# Reshaping a minibinder against a Paraburkholderia heme-binding protein

The target was a heme-binding protein from Paraburkholderia, possibly just one domain of it. The site combined loops and parts of several helices with a short stretch of strand, and offered a mixture of aromatic rings, prolines, polar side chains and backbone groups.

Target sequence: MKQAMKLVEIATATAQKRHLAMSFAVLDPGGHLIMALRMDGAPFVSVDFARGKAFASVALGGQSGSTLEQRFKDDPSEYSNVSGAGYFAPFLPARGVFPVFVDGHLLGAVGASGAPSEIDDQVVKGAIEAIGATTVR

Starting binder: SSAQARLRADLKELAAATPPGRLDDEAMQRIFLKYHPRVNKKEFYEAAEQLRKEGHLDEIQANRLKGFYDIMSAFVAFQQHQ

A model of the two together, with the target as the first chain:
């Protein structure tokens, strides 16, 4: 995804403006890492959580973190043994992620961690929309 | 609640030992494990916000605590089903 650096730059600028210390991860639709960034002061684990959220998003065909979280709450057994599947990144069905769509095509996902979940969502969604992409197919 | 008051005391002590804009990840993990789930999200958020308003936490630290609670509670819930 050519615009991964721009996504992260926009998200970082928004986080700085809001006095947040966050991590971001951008994955392609195959679940491979394109880019990750941990802001100074963000918890070291937050980059791994951001990646795990983005992985869960694309693994399920481009789902928001709110949808992933709700599906997990509705039927936790649906996600049994996912961690044992041997993925490169943790699978984390949690808020703080949106898929990236352009003209109905899934280009990947952007995950964030380090702020309250609602704010993680706002920062990621804002960055995706700022580059002219959408968070829904 | 008395658990929330103890949480505030522990968070205040952590903040006093930490440079502005930062928090010790291991200390945050210990505090989370000590109080979760007895202290719920609302109570944890209230404790962090009260300390921010009193000047014991800056805005970066308070948001980091709230974010830490959100992700750790989600992670623990997910791990319990693996």
């Amino acid at each position: 995804m050519k615009q991964a650096m721009k996504l992260v730059e926009i998200a970082t600028a928004t986080a700085q403006k809001r006095h947040l210390a966050m991590s971001f991860a951008v994955l392609d639709p195959g679940g491979h890492l394109i880019m990750a960034l941990r802001m100074d002061g963000a918890p070291f684990v937050s980059v791994d959580f951001a990646r795990g959220k983005a992985f869960a998003s694309v693994a399920l065909g481009g789902q928001s973190g709110s949808t992933l979280e709700q599906r997990f709450k509705d039927d936790p057994s649906e996600y049994s043994n996912v961690s044992g599947a041997g993925y490169f990144a943790p699978f984390l069905p949690a808020r703080g992620v949106f898929p990236v769509f352009v003209d109905g095509h899934l280009l990947g996902a952007v995950g964030a961690s380090g702020a309250p979940s609602e704010i993680d969502d706002q920062v990621v969604k804002g960055a995706i929309e700022a580059i002219g992409a959408t968070t829904v197919r | 609640s008395s658990a929330q008051a103890r949480l505030r005391a522990d968070l205040k002590e952590l903040a006093a030992a930490t440079p502005p804009g930062r928090l010790d990840d291991e200390a945050m993990q210990r505090i989370f494990l000590k109080y979760h789930p007895r202290v719920n999200k609302k109570e944890f958020y209230e404790a962090a916000e009260q300390l921010r308003k009193e000047g014991h936490l800056d805005e970066i630290q308070a948001n980091r605590l709230k974010g830490f609670y959100d992700i750790m509670s989600a992670f623990v819930a997910f791990q319990q089903h693996q």

Nothing was tested at the bench, so all structures and effects on binding here are a model's predictions.

The 82-residue binder met the target mainly through its fourth helix, which ran from the target's His19 and Pro43, past Pro116 and Phe49, to Phe72 and Phe91. Every swap was made in the binder, and each mutant was built from and compared with the working design, the best one up to that point.

## 1. Positions 25, 66 and 78

Changing aspartate 25 to methionine, lysine 66 to valine and phenylalanine 78 to tyrosine gave a mutant predicted to bind much more weakly. It had no reliable placement on the target. The original residues had rested against the target's Pro43, Pro116 and the Phe72, Phe91 and Pro93 cluster, respectively. With widely separated parts of the interface altered together, no single swap could be blamed.

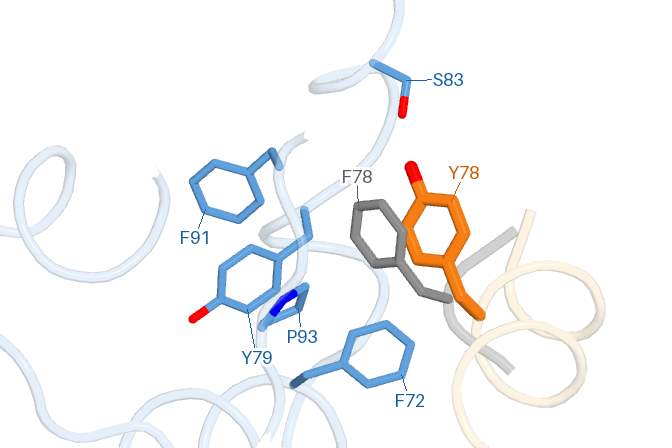
Phenylalanine 78 to tyrosine, laid onto the earlier pose near target Phe72, Phe91 and Pro93, with the old side chain gray, the new one orange and target residues blue. Only one of the repeated predictions is pictured each time, with dashes for its possible hydrogen bonds; a bond that most other predictions lack is treated as absent in the text.

## 2. Positions 66, 74 and 79

With lysine 66 to glutamate, alanine 74 to leucine and glutamine 79 to asparagine, predicted binding was far weaker, and the model could not settle on a complex. Lys66 had lain against target Pro116, while Ala74 and Gln79 had only grazed target Ala94 and Ser83. The charge reversal or the bulkier leucine may have been responsible.

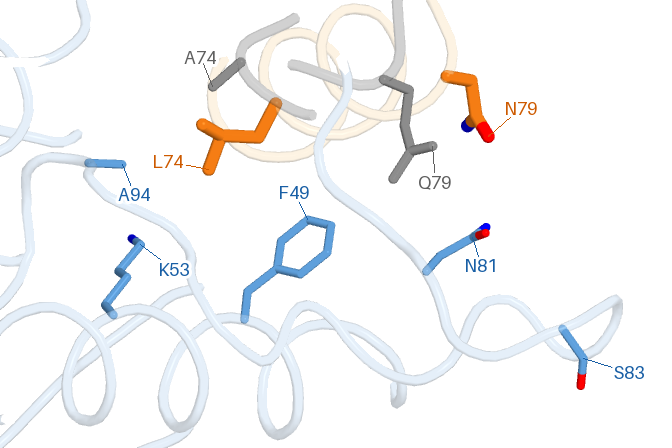
Alanine 74 to leucine and glutamine 79 to asparagine, with target Phe49, Ser83 and Ala94.

## 3. Positions 59, 78 and 81

A mutant combining glutamate 59 to threonine, phenylalanine 78 to valine and histidine 81 to methionine was predicted to bind far more weakly. Its position was uncertain. Glu59 had made no consistent contact, but the binder's Phe78 and His81 had both leaned on target Phe72, so removing both rings plausibly undermined that end of the helix.

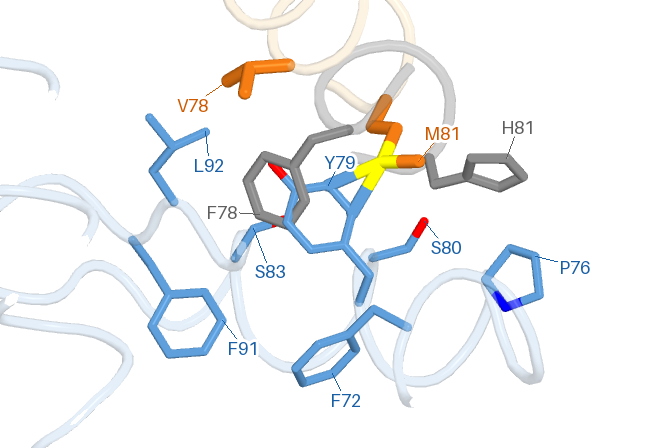
Phenylalanine 78 to valine and histidine 81 to methionine, with target Phe72, Pro76 and Phe91.

## 4. Positions 25, 75 and 78

Aspartate 25 to leucine, phenylalanine 75 to histidine and phenylalanine 78 to tryptophan together sharply weakened predicted binding. No dependable complex emerged. Histidine offered a more polar partner for target Phe49, and tryptophan may have been too large for the cluster around target Phe91, though neither idea could be separated from the change beside target Pro43.

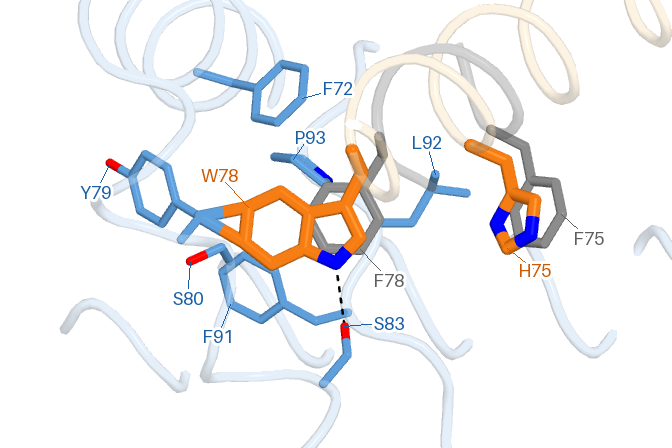
Phenylalanine 78 to tryptophan and phenylalanine 75 to histidine, with target Phe72, Phe91 and Leu92.

## 5. Position 79

Swapping glutamine 79 to arginine left predicted binding about the same. Both side chains merely brushed target Ser83, suggesting a peripheral position where extra length and positive charge mattered little. The swap was not kept.

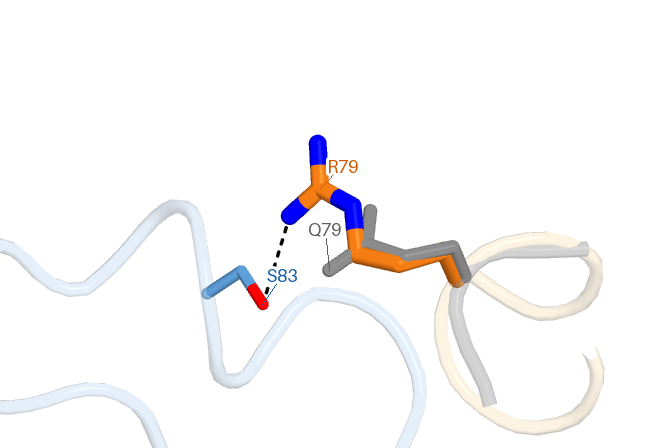
Glutamine 79 to arginine beside target Ser83.

## 6. Positions 45, 72 and 75

The mutant with tyrosine 45 to tryptophan, methionine 72 to isoleucine and phenylalanine 75 to isoleucine was expected to bind much more weakly. The model found no convincing way to dock it. Tyr45 had skimmed target Pro116 and Ser117, while Met72 and Phe75 had shared target Phe49. Shorter, branched isoleucines may have covered that ring poorly.

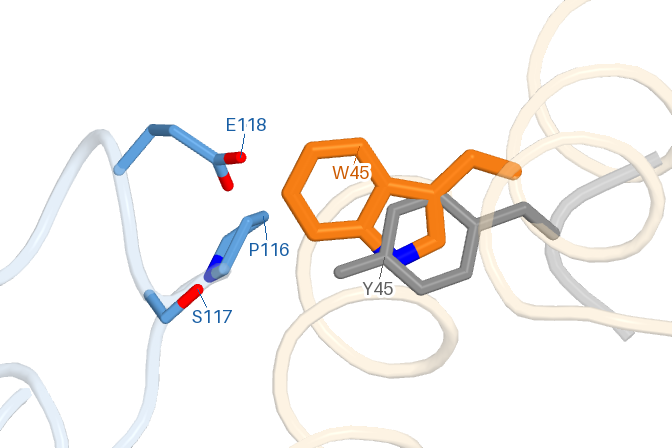
Tyrosine 45 to tryptophan near target Pro116, Ser117 and Glu118.

## 7. Position 64

Changing arginine 64 to isoleucine produced a mutant predicted to bind much more tightly. Arginine had hydrogen-bonded to the backbone of target Gly41 and lain against Pro43. Isoleucine gave up that bond but kept the proline and added target Ala21. Nearby, the binder's Met28 reached target Pro43, and its Asn63 bonded to the backbone of target His19.

A compact hydrocarbon evidently suited this nonpolar patch better than a long, charged side chain, which is costly to immobilize and strip of water. This mutant became the working design.

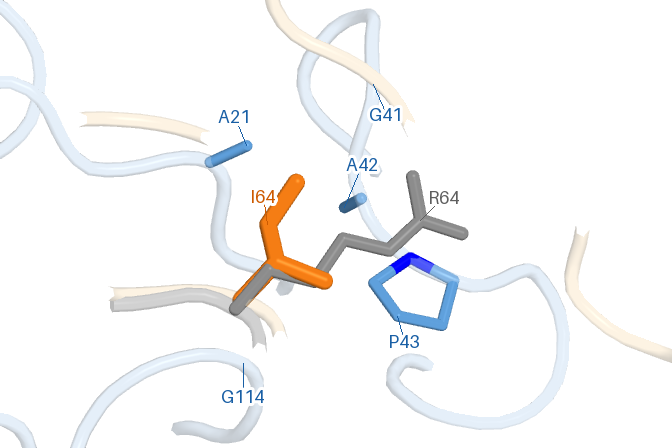
Arginine 64 to isoleucine among target Ala21, Gly41 and Pro43.

## 8. Positions 60, 70 and 77

Isoleucine 60 to threonine, aspartate 70 to asparagine and alanine 77 to valine made predicted binding far weaker. Threonine scarcely reached target His19. Asparagine removed a like-charge pairing with target Glu118, but also lost the aspartate's hydrogen bonds to the side chain and backbone of target Ser117.

Valine gained contact with target Phe72, yet the binder's Met28, Met72 and Phe78 slipped away from target Pro43, Phe49 and Phe91, respectively. The losses apparently outweighed the local gains.

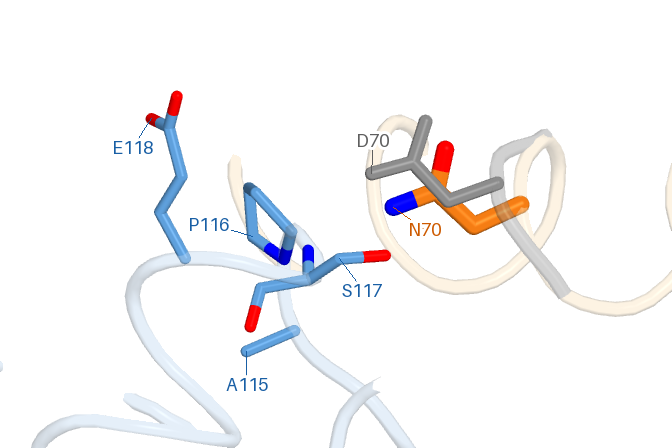
Aspartate 70 to asparagine beside target Pro116, Ser117 and Glu118.

## 9. Positions 25, 60 and 79

Combining aspartate 25 to serine, isoleucine 60 to phenylalanine and glutamine 79 to asparagine gave much weaker predicted binding. In the working design, Asp25 had contacted target Pro43 and Phe44 and hydrogen-bonded to the latter's backbone. Serine only grazed target Val45, and Asn79 remained marginal.

Phe60 spread from target His19 onto Leu20 and Ala21, but the binder's Ile64 lost Ala21, Met28 lost Pro43 and Asn63 lost its bond to His19. The larger ring may have displaced its neighbors.

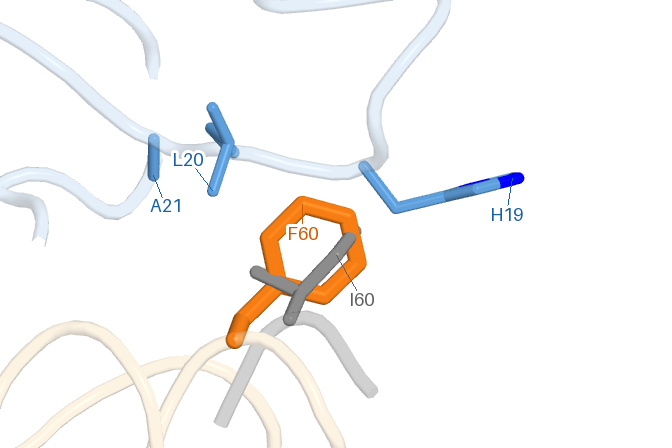
Isoleucine 60 to phenylalanine against target His19, Leu20 and Ala21.

## 10. Positions 70, 77 and 78

When aspartate 70 to asparagine was joined by alanine 77 to isoleucine and phenylalanine 78 to valine, the mutant was predicted to bind far more weakly. It lacked a trustworthy pose. The swaps removed both the carboxylate that had bonded to target Ser117 and the ring that had met target Phe72, Phe91 and Pro93, perhaps loosening separate anchors at once.

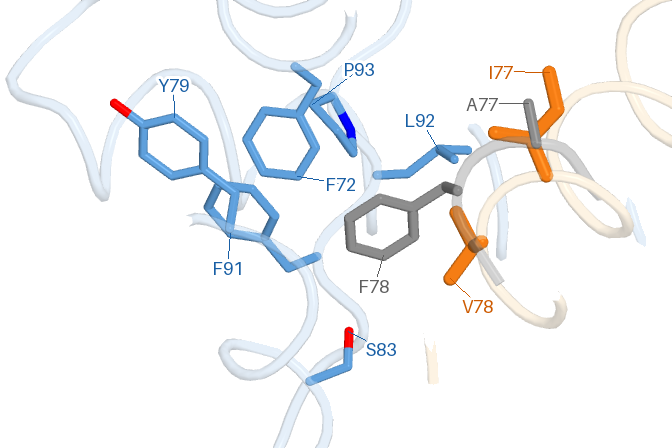
Phenylalanine 78 to valine and alanine 77 to isoleucine, with target Phe72, Phe91 and Pro93.

## 11. Positions 74, 75 and 77

Alanine 74 to valine, phenylalanine 75 to leucine and alanine 77 to histidine yielded a mutant predicted to bind more weakly. The enlarged residues at 74 and 77 reached target Glu69 and Lys73, while Leu75 met target Leu92 instead of Phe49. The binder's Met72 also left Phe49, and its Ile64 left target Ala21. The new contacts seemed a poor exchange for covering that aromatic ring.

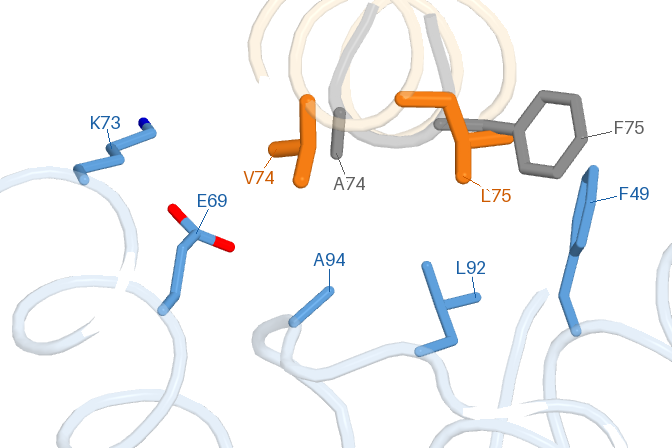
Phenylalanine 75 to leucine and alanine 74 to valine, with target Phe49, Glu69 and Leu92.

## 12. Positions 25, 66 and 78

Predicted binding fell steeply with aspartate 25 to serine, lysine 66 to leucine and phenylalanine 78 to leucine. The model could not place this mutant with any certainty. The leucines preserved hydrocarbon where the binder had met target Pro116 and the Phe91 cluster, but that did not suffice alongside the loss of the aspartate that had bonded to target Phe44.

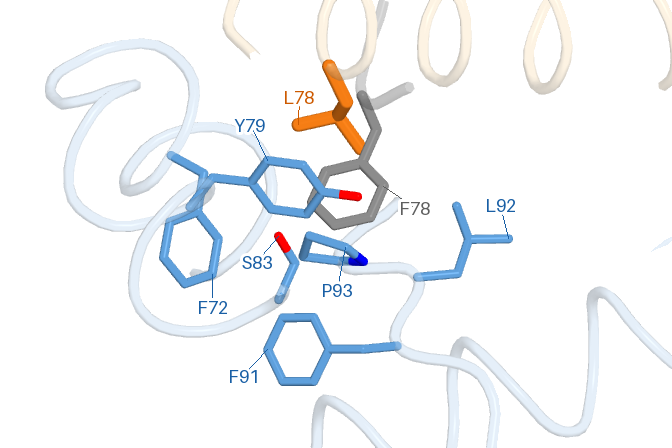
Phenylalanine 78 to leucine near target Phe72, Phe91 and Pro93.

## 13. Positions 18, 69 and 71

A mutant carrying threonine 18 to asparagine, tyrosine 69 to arginine and isoleucine 71 to aspartate was predicted to bind far more tightly. Positions 18 and 69 made no steady contact before or after. Ile71 had sat against target Phe49 and Leu92. Aspartate kept Phe49 and added a salt bridge to target Lys53 and a hydrogen bond to Ser113, despite the like charge of target Asp120 nearby.

The binder's Tyr45 and Asn63 also settled against target Pro116, and its Phe68 against Val45, although Asn63 lost its bond to target His19. Satisfying polar groups beside a hydrophobic patch was the likeliest explanation, but the aspartate was not tested alone. All three swaps entered the working design.

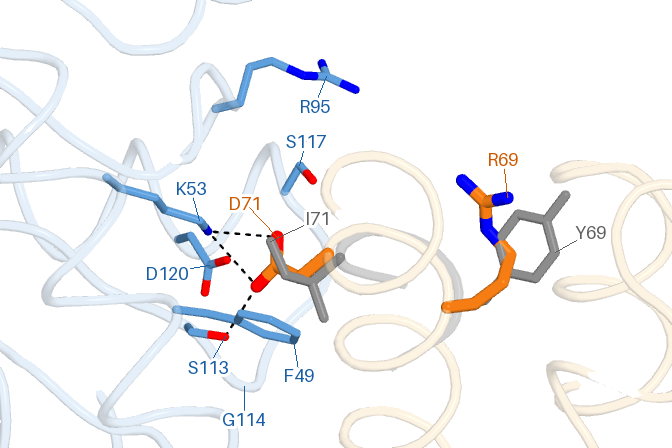
Isoleucine 71 to aspartate and tyrosine 69 to arginine, with target Phe49, Lys53, Ser113 and Asp120.

## 14. Position 81

Histidine 81 to phenylalanine made no appreciable difference to predicted binding. The new ring kept target Phe72 and Pro76 and extended to Ser77 and Ser80, while the binder's Gln82 lost its hydrogen bond to the side chain of target Ser83. These effects may have cancelled, and histidine stayed.

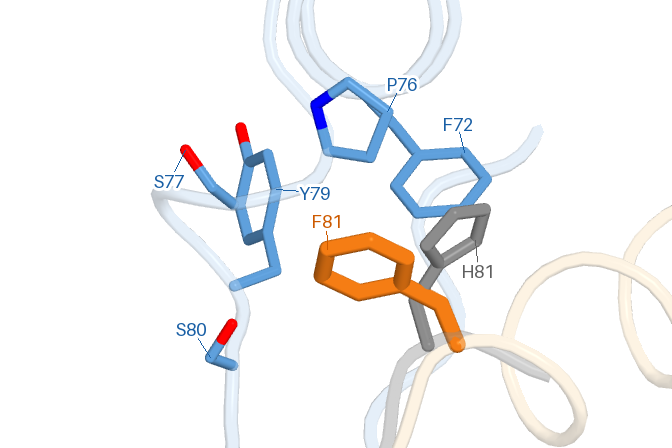
Histidine 81 to phenylalanine near target Phe72, Pro76, Ser77 and Ser80.

## 15. Position 71

Lengthening aspartate 71 to glutamate gave a mutant predicted to bind much more weakly. The contacts did not explain this: glutamate retained the salt bridge to target Lys53 and the bond to Ser113, and even added one to the Gly114 backbone. The extra methylene might have strained the fit or worsened repulsion from target Asp120. Matching the charge was evidently not enough.

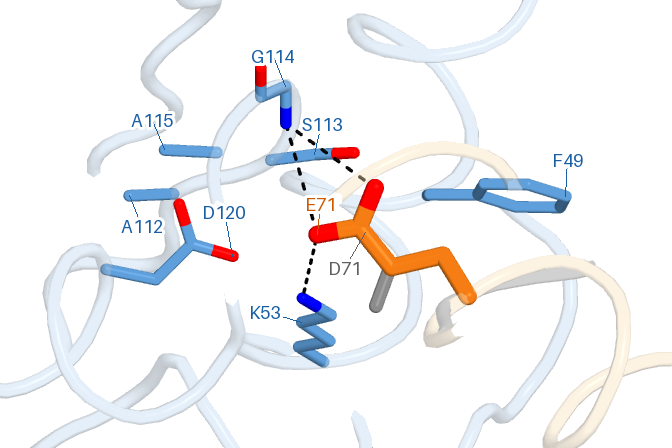
Aspartate 71 to glutamate among target Lys53, Ser113, Gly114 and Asp120.

## 16. Positions 71, 75 and 78

With aspartate 71 to proline, phenylalanine 75 to tyrosine and phenylalanine 78 to tyrosine, predicted binding was far weaker. No credible bound arrangement was found. Proline could not pair with target Lys53 or Ser113 and tends to disrupt helices, making it a natural suspect, although the added hydroxyls might also have contributed.

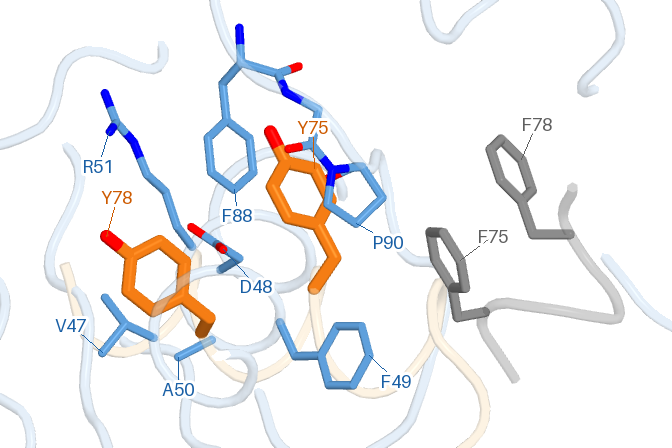
Phenylalanine 78 to tyrosine and phenylalanine 75 to tyrosine, laid onto the earlier pose, with target Phe49, Phe88 and Pro90.

## 17. Position 67

The single swap of glycine 67 to alanine was predicted to weaken binding greatly. Glycine had lightly touched the target loop of Gly114, Ala115 and Pro116. The new methyl pressed against Gly114 and Ala115, while in either direction along the chain the binder's Glu59 lost target His19 and its Gln82 lost close contact with Ser83. Alanine normally stabilizes helices, but here it probably wedged this one away from the target.

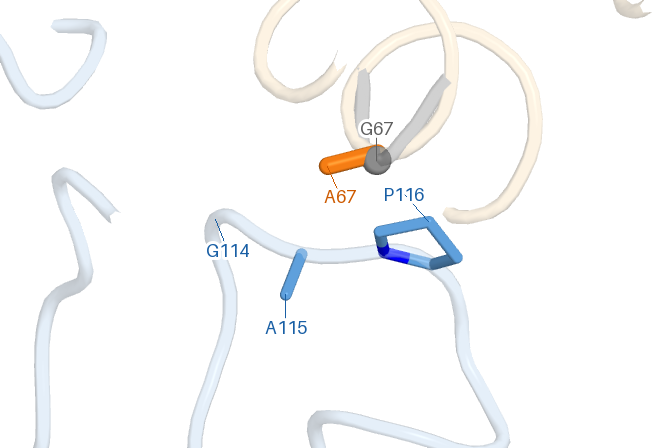
Glycine 67 to alanine facing target Gly114, Ala115 and Pro116.

## 18. Position 75

On its own, phenylalanine 75 to tyrosine left predicted binding essentially unchanged. Tyrosine lay against target Phe49 as phenylalanine had, so the hydroxyl appeared tolerated. This pointed to the other swaps as the likelier trouble in mutant 16. The working design kept phenylalanine.

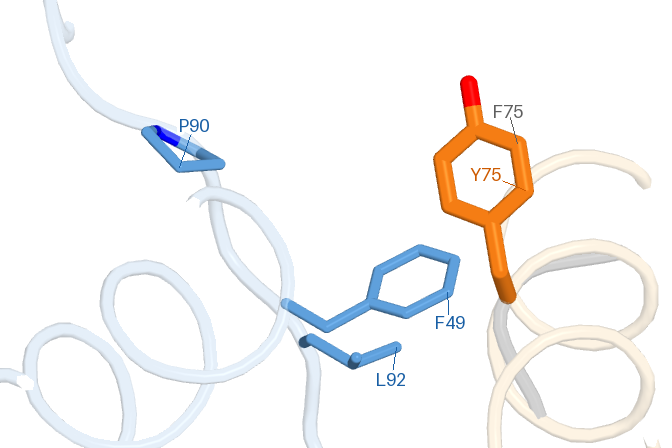
Phenylalanine 75 to tyrosine with target Phe49, Pro90 and Leu92.

## 19. Positions 68, 71 and 74

Phenylalanine 68 to isoleucine, aspartate 71 to glutamate and alanine 74 to methionine produced a mutant predicted to bind far more weakly. Position 68 traded target Val45 for Pro43, and Met74 reached target Glu69, Phe72 and Ala94, while the binder's Ile64 lost target Ala21. Glu71 again paired with target Lys53 and Ser113. Since that swap had been damaging alone, the other two could not be judged, beyond failing to rescue it.

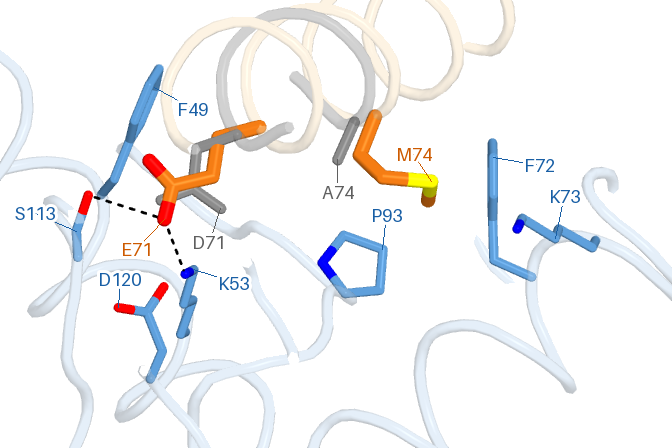
Aspartate 71 to glutamate and alanine 74 to methionine, with target Lys53, Phe72 and Ser113.

## The resulting design

The best design overall was mutant 13, carrying threonine 18 to asparagine, arginine 64 to isoleucine, tyrosine 69 to arginine and isoleucine 71 to aspartate. It was predicted to bind much more tightly than the starting binder, with a confidently modelled interface.

Final binder: SSAQARLRADLKELAAANPPGRLDDEAMQRIFLKYHPRVNKKEFYEAAEQLRKEGHLDEIQANILKGFRDDMSAFVAFQQHQ

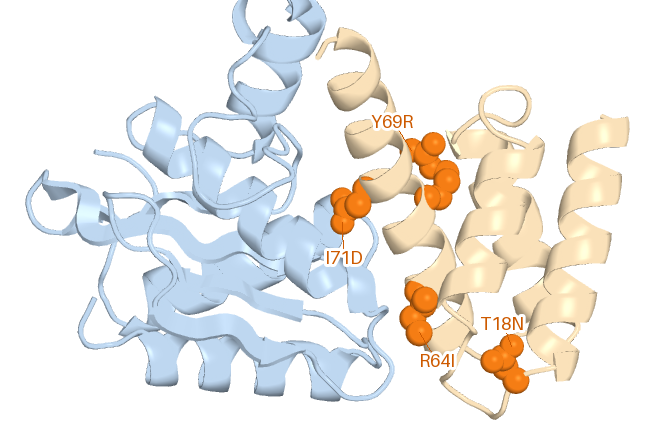
The whole final complex, with the target pale blue, the binder pale orange and side chains that differ from the start as orange spheres.

## What this target wants from a binder

The predictions favored a closely fitted helix with a polar center between nonpolar patches. The clearest preferences were isoleucine at binder position 64 against target Ala21 and Pro43, glycine at 67 facing the target's Gly114 loop, and a short aspartate at 71 for target Lys53 and Ser113. An aromatic ring, phenylalanine or tyrosine, suited position 75 beside target Phe49, supported by the binder's Met72.

The predictions also favored retaining the binder's Asp25 and Asp70 for hydrogen bonds to target Phe44 and Ser117, Ile60 against target His19, Lys66 along target Pro116, and Phe78 in the target's aromatic cluster. That evidence was softer, because these residues changed only in combinations, although every mutant altering Phe78 lost a reliable pose. Positions 79 and 81 tolerated arginine and phenylalanine without benefit.

The swaps to avoid were those adding bulk at 67 or length at 71, and combinations that disturbed several anchors together. Extra contacts repeatedly failed to improve predicted binding, and side chains of the right size and chemistry seemed to matter more.